Designing a minibinder against mouse calmodulin-like protein 4

The target was calmodulin-like protein 4 from Mus musculus.

Target sequence: MAKFLSQDQINEYKECFSLYDKQQRGKIKATDLLVSMRCLGASPTPGEVQRHLQTHGIDKNGELDFSTFLTIMHMQIKQEDPKKEILLAMLMADKEKKGYIMASELRSKLMKLGEKLTHKEVDDLFKEAGIEPNGQVKYDTFIQRITIPVRDY

Starting binder sequence: MSRKARRKLERLKQRKLLVIIASTFMHEIYSNMIEEAGGKDEELIEEKEQYMKLAHATVKAKEKLIKRV

Backbone model:
């Protein structure tokens, strides 16, 4: 398993794992698996996490070491498409099936729901995403832009 | 700041943004589902609360990692 990951990936995974390994015993709680995986960019459902735990013989009150965490992360990332999760959420909210949202409506949702961003935080997000304040935000284009892999440089 | 560190920072910020956007829309979806069920589906209300709590914890974890860069 470890031979399929770069050292940089292993180090990144270890850094996140250590956030939840508060006693520095080399183990994290099964209840921390879901959030730790999402922190690293995976998008497992609670059902998928339960399946991973069952596969490795870990009950919900158990713990897992870093080696098991790496194996689970590798398997989860191989099967995922994170663009689809976000696109599906936006399409499910799009009752009129327009395929876009007005920037003003997106701002309202970001400020009222979820993390409830401030006006400035939304301004920063729009600047980074190239969203015109009075424009349309096409779901496919928006998701593609914000999921472009960060290059090494 | 090194090129490796800059790349890591940008990747963390991008992942944090994805969680924020996904959770914003999922908040709306859960709210609509609860409303359609009459507002008293305790199992669905609990599912929404657990999801939003998880999303918030994920954002906070990413903020901690960003600060370490």
């Amino acid at each position: 398993m470890a031979k399929f990951l770069s050292q940089d990936q292993i180090n990144e995974y270890k850094e996140c794992f250590s956030l939840y390994d508060k006693q520095q015993r080399g183990k994290i709680k099964a209840t921390d698996l879901l959030v730790s995986m999402r922190c690293l960019g995976a998008s497992p459902t609670p059902g998928e996490v339960q399946r991973h735990l069952q596969t490795h013989g870990i009950d919900k009150n158990g713990e897992l070491d870093f080696s098991t965490f790496l194996t689970i992360m590798h398997m989860q990332i191989k099967q995922e498409d994170p663009k689809k999760e976000i696109l599906l959420a936006m399409l499910m909210a799009d009752k009129e099936k327009k395929g876009y949202i007005m920037a003003s409506e997106l701002r309202s949702k970001l400020m009222k729901l979820g993390e409830k961003l401030t006006h400035k935080e939304v301004d920063d997000l729009f600047k980074e995403a190239g969203i015109e304040p009075n424009g349309q935000v096409k779901y496919d284009t928006f998701i593609q832009r914000i999921t472009i892999p960060v290059r090494d440089y | 700041m090194s090129r490796k560190a800059r790349r890591k920072l940008e990747r963390l910020k991008q992942r944090k943004l994805l969680v924020i956007i996904a959770s914003t829309f999922m908040h709306e979806i859960y709210s609509n589902m609860i409303e359609e069920a009459g507002g008293k589906d305790e199992e669905l209300i609990e599912e929404k609360e657990q999801y939003m709590k998880l999303a918030h914890a994920t954002v906070k974890a990413k903020e901690k990692l960003i600060k370490r860069v």

Every structure and every change in binding described here was predicted by computation, and none was measured.

The first candidate had alanine in place of Ser23, in the binder's first helix, and lysine in place of Ala55, in its second. The old residues only grazed the target's Gly114 and Glu115, respectively. Predicted binding was greatly reduced, and the starting design remained the parent. No reliable bound structure emerged. Lysine may have been too bulky, but neither change could be blamed alone.

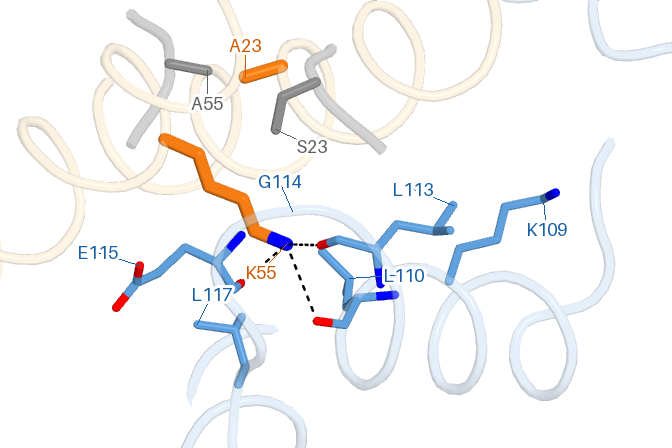
Alanine in place of Ser23 and lysine in place of Ala55, with old side chains gray, new ones orange and target residues, including Gly114 and Glu115, blue. Here and below, any dashes link polar atoms that lie close in one sampled model; the discussion ignores those that don't recur across predictions.

The second candidate put aspartate in place of Leu54, which lay against the target's Leu34, Val35 and Arg38. The predicted effect was positive, and this design became the parent. Aspartate only brushed those residues, while the binder's Ser23 and Thr24 gained hydrogen bonds to the target backbone at Glu115 and Leu113. A negative charge may suit the surroundings of Arg38, although no salt bridge appeared.

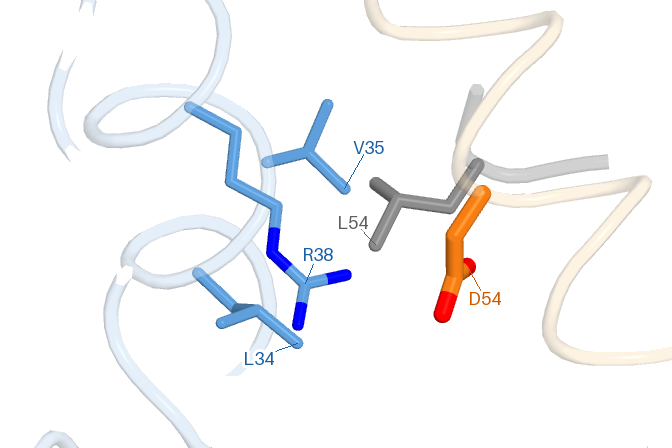
Aspartate in place of Leu54, beside the target's Leu34, Val35 and Arg38.

Next came arginine in place of Gln14, a first-helix residue hydrogen-bonded to the target backbone at Ile146 and Ile148. Predicted binding was essentially unchanged, so glutamine stayed. Arginine kept those bonds and added a salt bridge to the target's Glu128, which perhaps only repaid the cost of desolvating the charges.

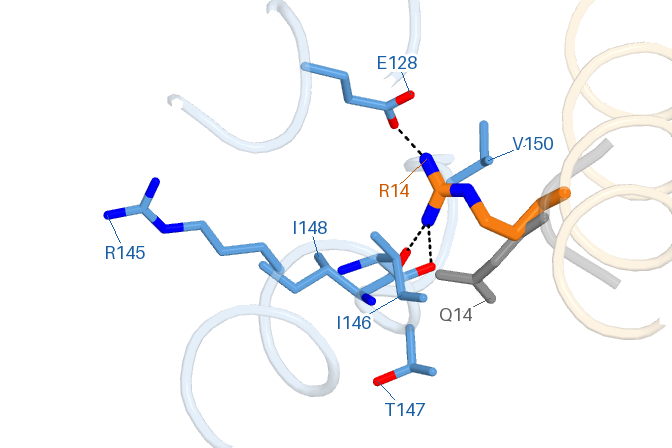
Arginine in place of Gln14, with the target's Glu128, Ile146 and Ile148.

The fourth candidate combined phenylalanine in place of Leu12, which skimmed the target's Glu12, with alanine in place of Ile29, which rested on its Ala89, Met92 and Ala93. The pair was computed to be neutral and was dropped. Phenylalanine made fuller contact with Glu12, while alanine retained only Met92, so a gain may have offset a loss.

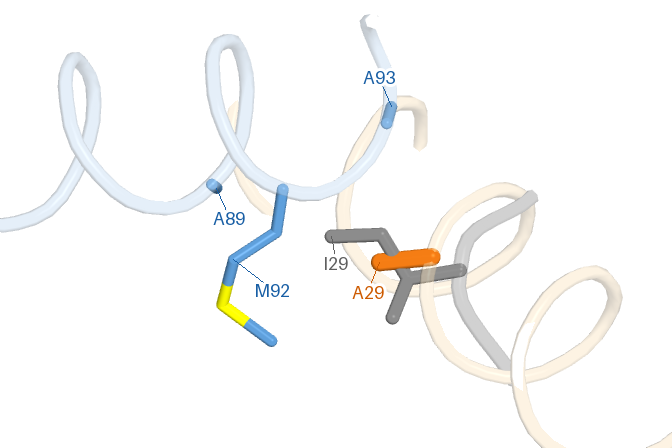
Alanine in place of Ile29, near the target's Ala89, Met92 and Ala93.

Alanine in place of Glu10 was then tried with serine in place of Asn32. The old residues touched the target's Val150 and Lys95, respectively. Predicted binding stayed about the same, and the parent was kept. Alanine still reached Val150, whereas serine nearly lost Lys95, suggesting that neither original side chain was essential.

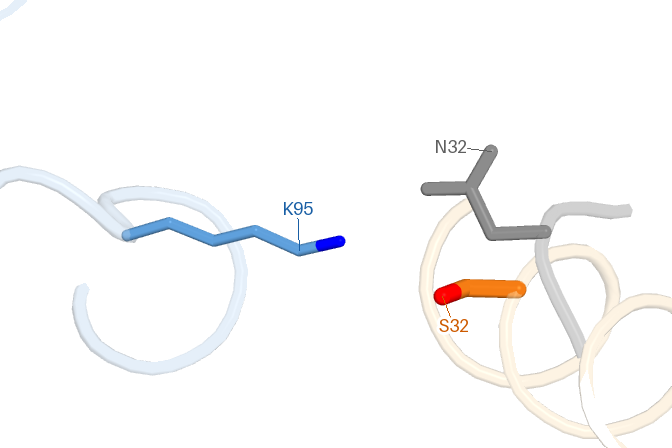
Serine in place of Asn32, next to the target's Lys95.

The sixth candidate had aspartate in place of Thr24, which sat against the target's Lys109 and Leu110 and hydrogen-bonded to the backbone of its Leu113. The change was computed to be strongly unfavorable and was discarded. Aspartate lay against Leu110 and Leu113, bonding instead to the target backbone at Glu115. Partly burying a charge among leucines probably cost more than that bond returned.

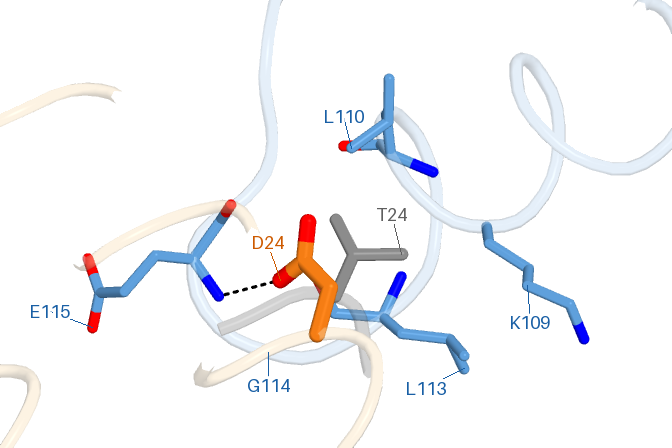
Aspartate in place of Thr24, among the target's Lys109, Leu110, Leu113 and Glu115.

Another candidate carried methionine in place of Phe25 and arginine in place of His56. The phenylalanine nestled against the target's Ala89, Met90 and Leu106, and the histidine hydrogen-bonded to its Glu115. Together the changes were expected to hurt binding severely, and neither was kept. Methionine held only Met90, and arginine scarcely reached Glu115. Poorer filling of the hydrophobic site, the lost hydrogen bond or both could have been responsible.

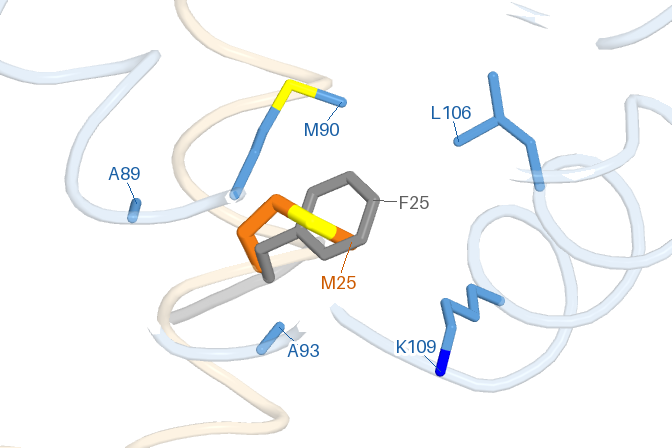
Methionine in place of Phe25, with the target's Ala89, Met90 and Leu106.

In the second helix, tryptophan was put in place of Thr58, which leaned on the target's Arg38. The predicted effect was negative, so threonine remained. Tryptophan met the target's Met75 and Gln79 instead, and the binder's Ser23 and Thr24 lost their hydrogen bonds to the target backbone. The large ring may have shifted how the binder sat.

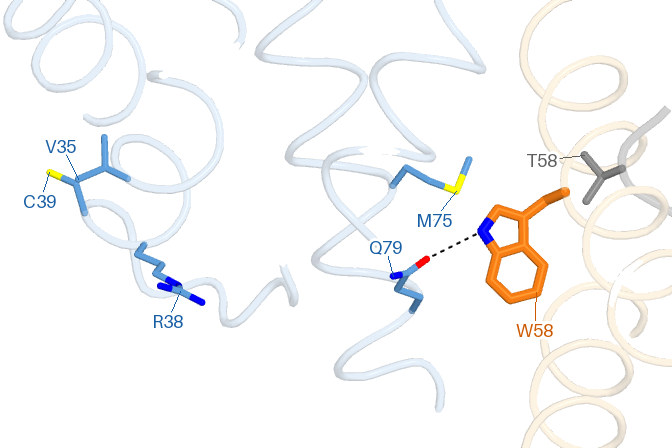
Tryptophan in place of Thr58, with the target's Arg38, Met75 and Gln79.

The ninth candidate had lysine in place of Arg7, which bonded to the target backbone at Arg151, and asparagine in place of Arg68, which lightly touched the target's Glu15 and Leu19. Predicted binding hardly moved, and the parent stood. Lysine only grazed the target's Val150 and Asp152, and asparagine found no lasting partner, so these contacts near the binder's ends probably contributed little.

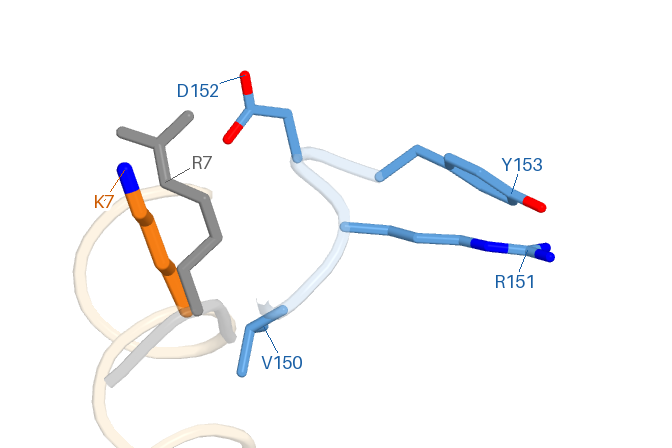
Lysine in place of Arg7, near the target's Val150, Arg151 and Asp152.

Phenylalanine in place of Leu18 was next paired with aspartate in place of Thr24. The leucine contacted the target's Ile86, Ile146 and Thr147, and the threonine its Lys109, Leu110 and Leu113. Predicted binding was sharply reduced, and the pair was rejected. Phenylalanine kept leucine's partners, but the binder's Gln14, Ser23 and residue 24 lost their hydrogen bonds to the target backbone. Aspartate alone had already caused a large predicted loss, so the effect of phenylalanine remained unknown.

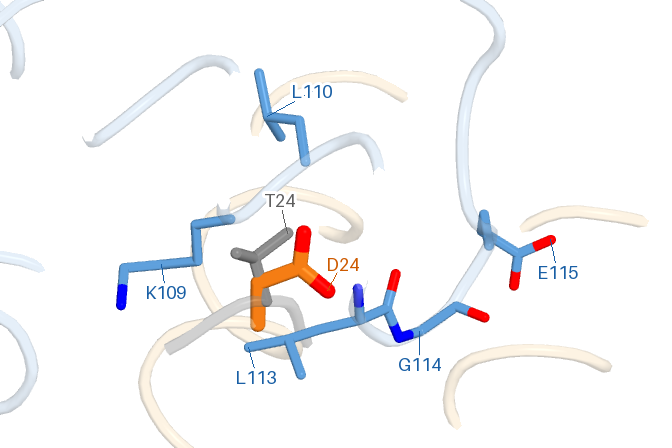
Aspartate in place of Thr24, beside the target's Lys109, Leu110 and Leu113.

The eleventh candidate put leucine in place of Lys62, a second-helix residue that touched the target's Cys39 and hydrogen-bonded to its backbone. Predicted binding was improved, and Leu62 joined Asp54 in the parent. Leucine stayed against Cys39 without the bond, while the binder's Arg15 gained hydrogen bonds to that backbone and to the target's Tyr153. A nonpolar side chain plausibly suited the cysteine and left its backbone free for arginine.

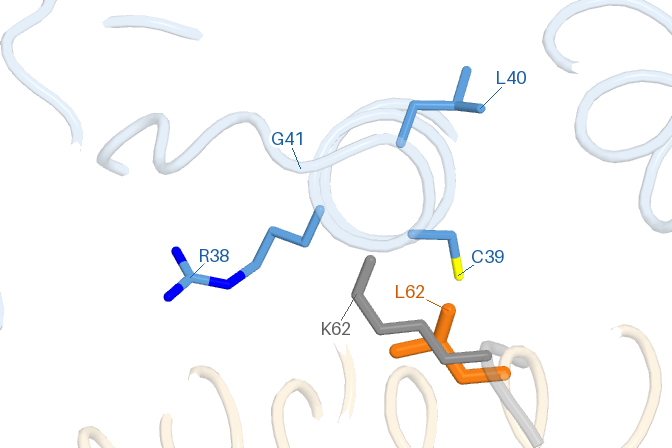
Leucine in place of Lys62, by the target's Arg38, Cys39 and Leu40.

Arginine in place of Glu10 then accompanied lysine in place of Ala22. The glutamate rested on the target's Val150, and the alanine just reached its Glu85 and Ile86. The combination was computed to be favorable, and both changes were carried forward. Arginine kept Val150 and lysine settled against Ile86, although the binder's Arg15 lost its bond to the target's Cys39. Added packing, or positive charge near the target's acidic residues, may have helped, but the two changes were not separated.

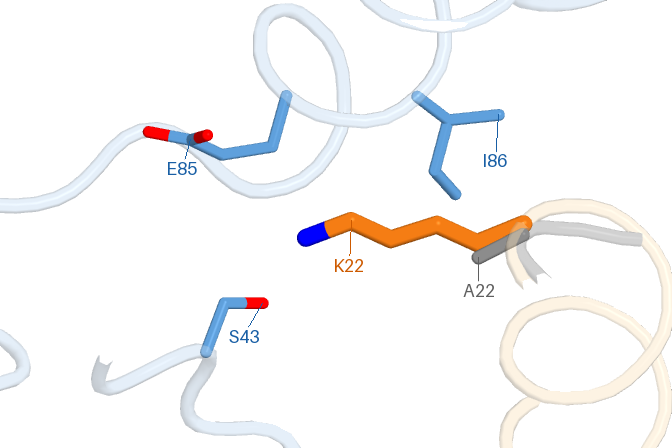
Lysine in place of Ala22, with the target's Ser43, Glu85 and Ile86.

The thirteenth candidate had leucine in place of Ile20, which lay along the target's loop residues Glu115 and Leu117. The predicted effect was negligible, and isoleucine was retained. Leucine met the same partners, suggesting that either branched hydrophobic shape fitted.

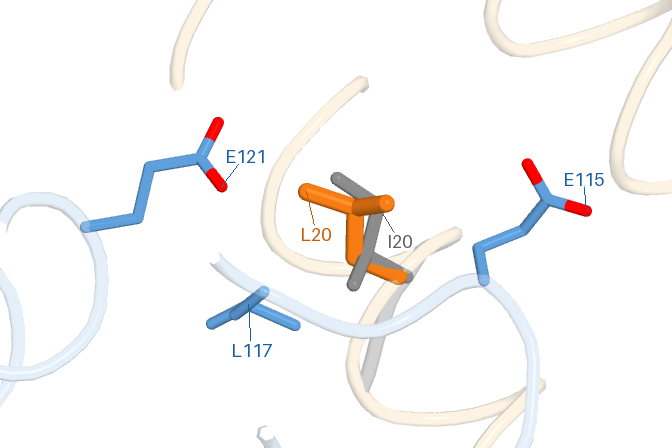
Leucine in place of Ile20, against the target's Glu115 and Leu117.

Histidine was then tried in place of Arg15, which formed a salt bridge with the target's Glu12, touched its Leu40 and Gly41, and hydrogen-bonded to its Tyr153. The change was expected to hurt binding and was not adopted. Histidine bonded to the target backbone at Arg38, Cys39 and Gly41 but lost Glu12 and Tyr153. The new bonds apparently could not replace arginine's charge and reach.

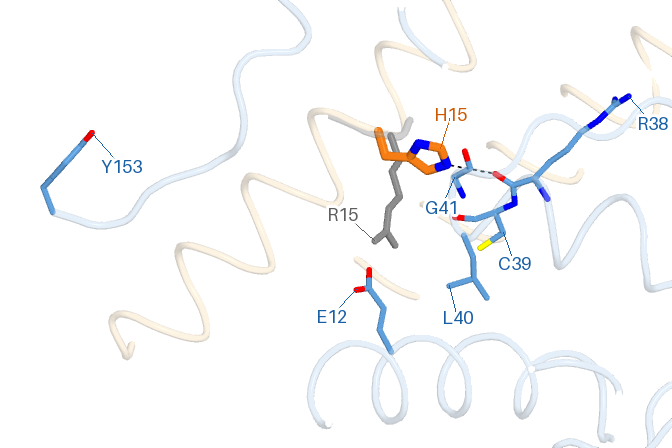
Histidine in place of Arg15, with the target's Glu12, Cys39, Gly41 and Tyr153.

The next candidate put glutamine in place of Arg7, which in this parent rested against the target's Arg151. Predicted binding was effectively unchanged, and arginine stayed. Glutamine touched the target's Val150 and hydrogen-bonded to its Asp152. Like the earlier lysine, it pointed to a tolerant position.

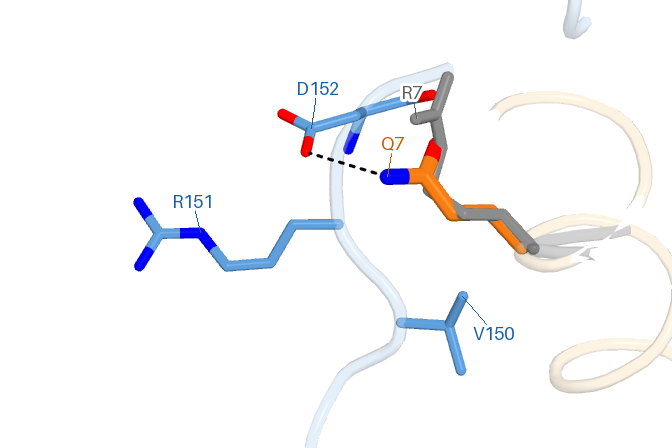
Glutamine in place of Arg7, beside the target's Val150, Arg151 and Asp152.

Phenylalanine was tested in place of Met26, which made only faint contact with the target's Ala89. This was expected neither to help nor to hurt, and the parent was kept. The ring pressed against Ala89, but the binder's Leu18 lost the target's Ile86, possibly an even exchange.

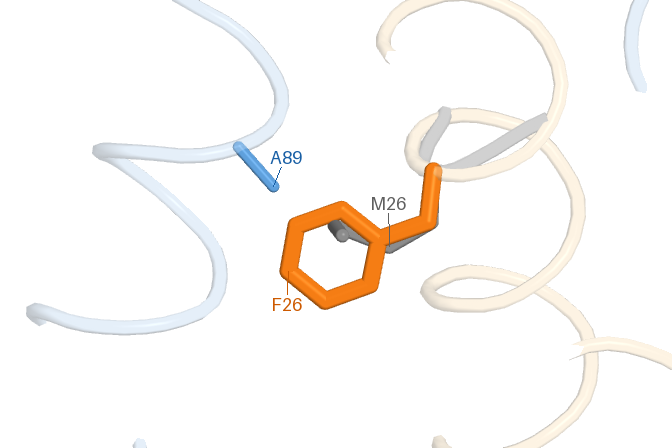
Phenylalanine in place of Met26, next to the target's Ala89.

The seventeenth candidate had valine in place of Arg10, which contacted the target's Val150. The change was computed to be neutral and was set aside. Valine kept that contact, as glutamate and alanine had. The earlier paired gain therefore probably did not depend on a positive charge at position 10.

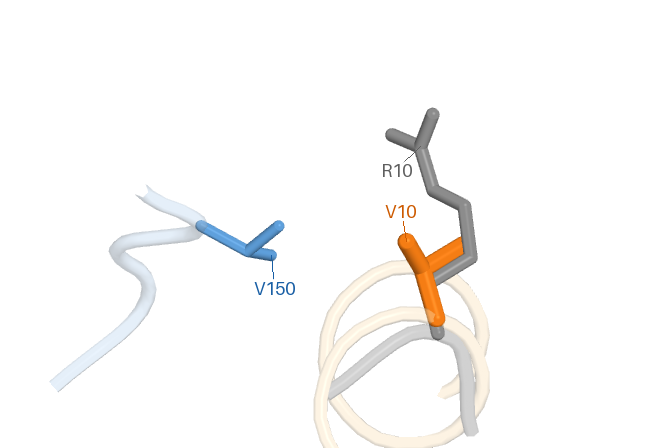
Valine in place of Arg10, against the target's Val150.

The best design overall had arginine in place of Glu10, lysine in place of Ala22, aspartate in place of Leu54 and leucine in place of Lys62. Its predicted binding was greatly improved over the start, and its interface was modelled with confidence.

Final binder sequence: MSRKARRKLRRLKQRKLLVIIKSTFMHEIYSNMIEEAGGKDEELIEEKEQYMKDAHATVKALEKLIKRV

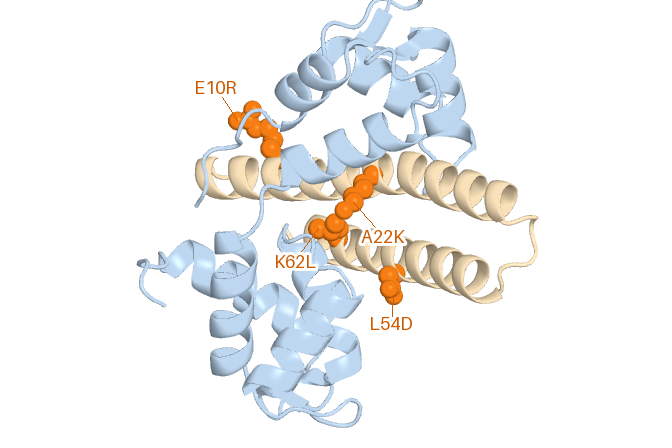
The whole final complex, with the target pale blue, the binder pale orange and the side chains that differ from the start as orange spheres.

The predictions favored a first helix with a hydrophobic face: Leu18 against the target's Ile86 and Ile146, Ile21 against its Phe142, and Phe25 against its Ala89, Met90 and Leu106. Around these lay the binder's polar contacts, with Gln14 and Ser23 bonding to the target backbone, His56 to the target's Glu115, and the long, positive Arg15 to its Glu12 and Tyr153. Also favored were aspartate at binder position 54, nonpolar leucine at 62 and, less certainly, lysine at 22. Positions 7, 10, 14, 20 and 26 tolerated the replacements tried.

The predictions argued against aspartate at binder position 24, histidine at 15 and bulky tryptophan at 58. They also disfavored alanine at 23 with lysine at 55, and methionine at 25 with arginine at 56, though these were tested only as pairs.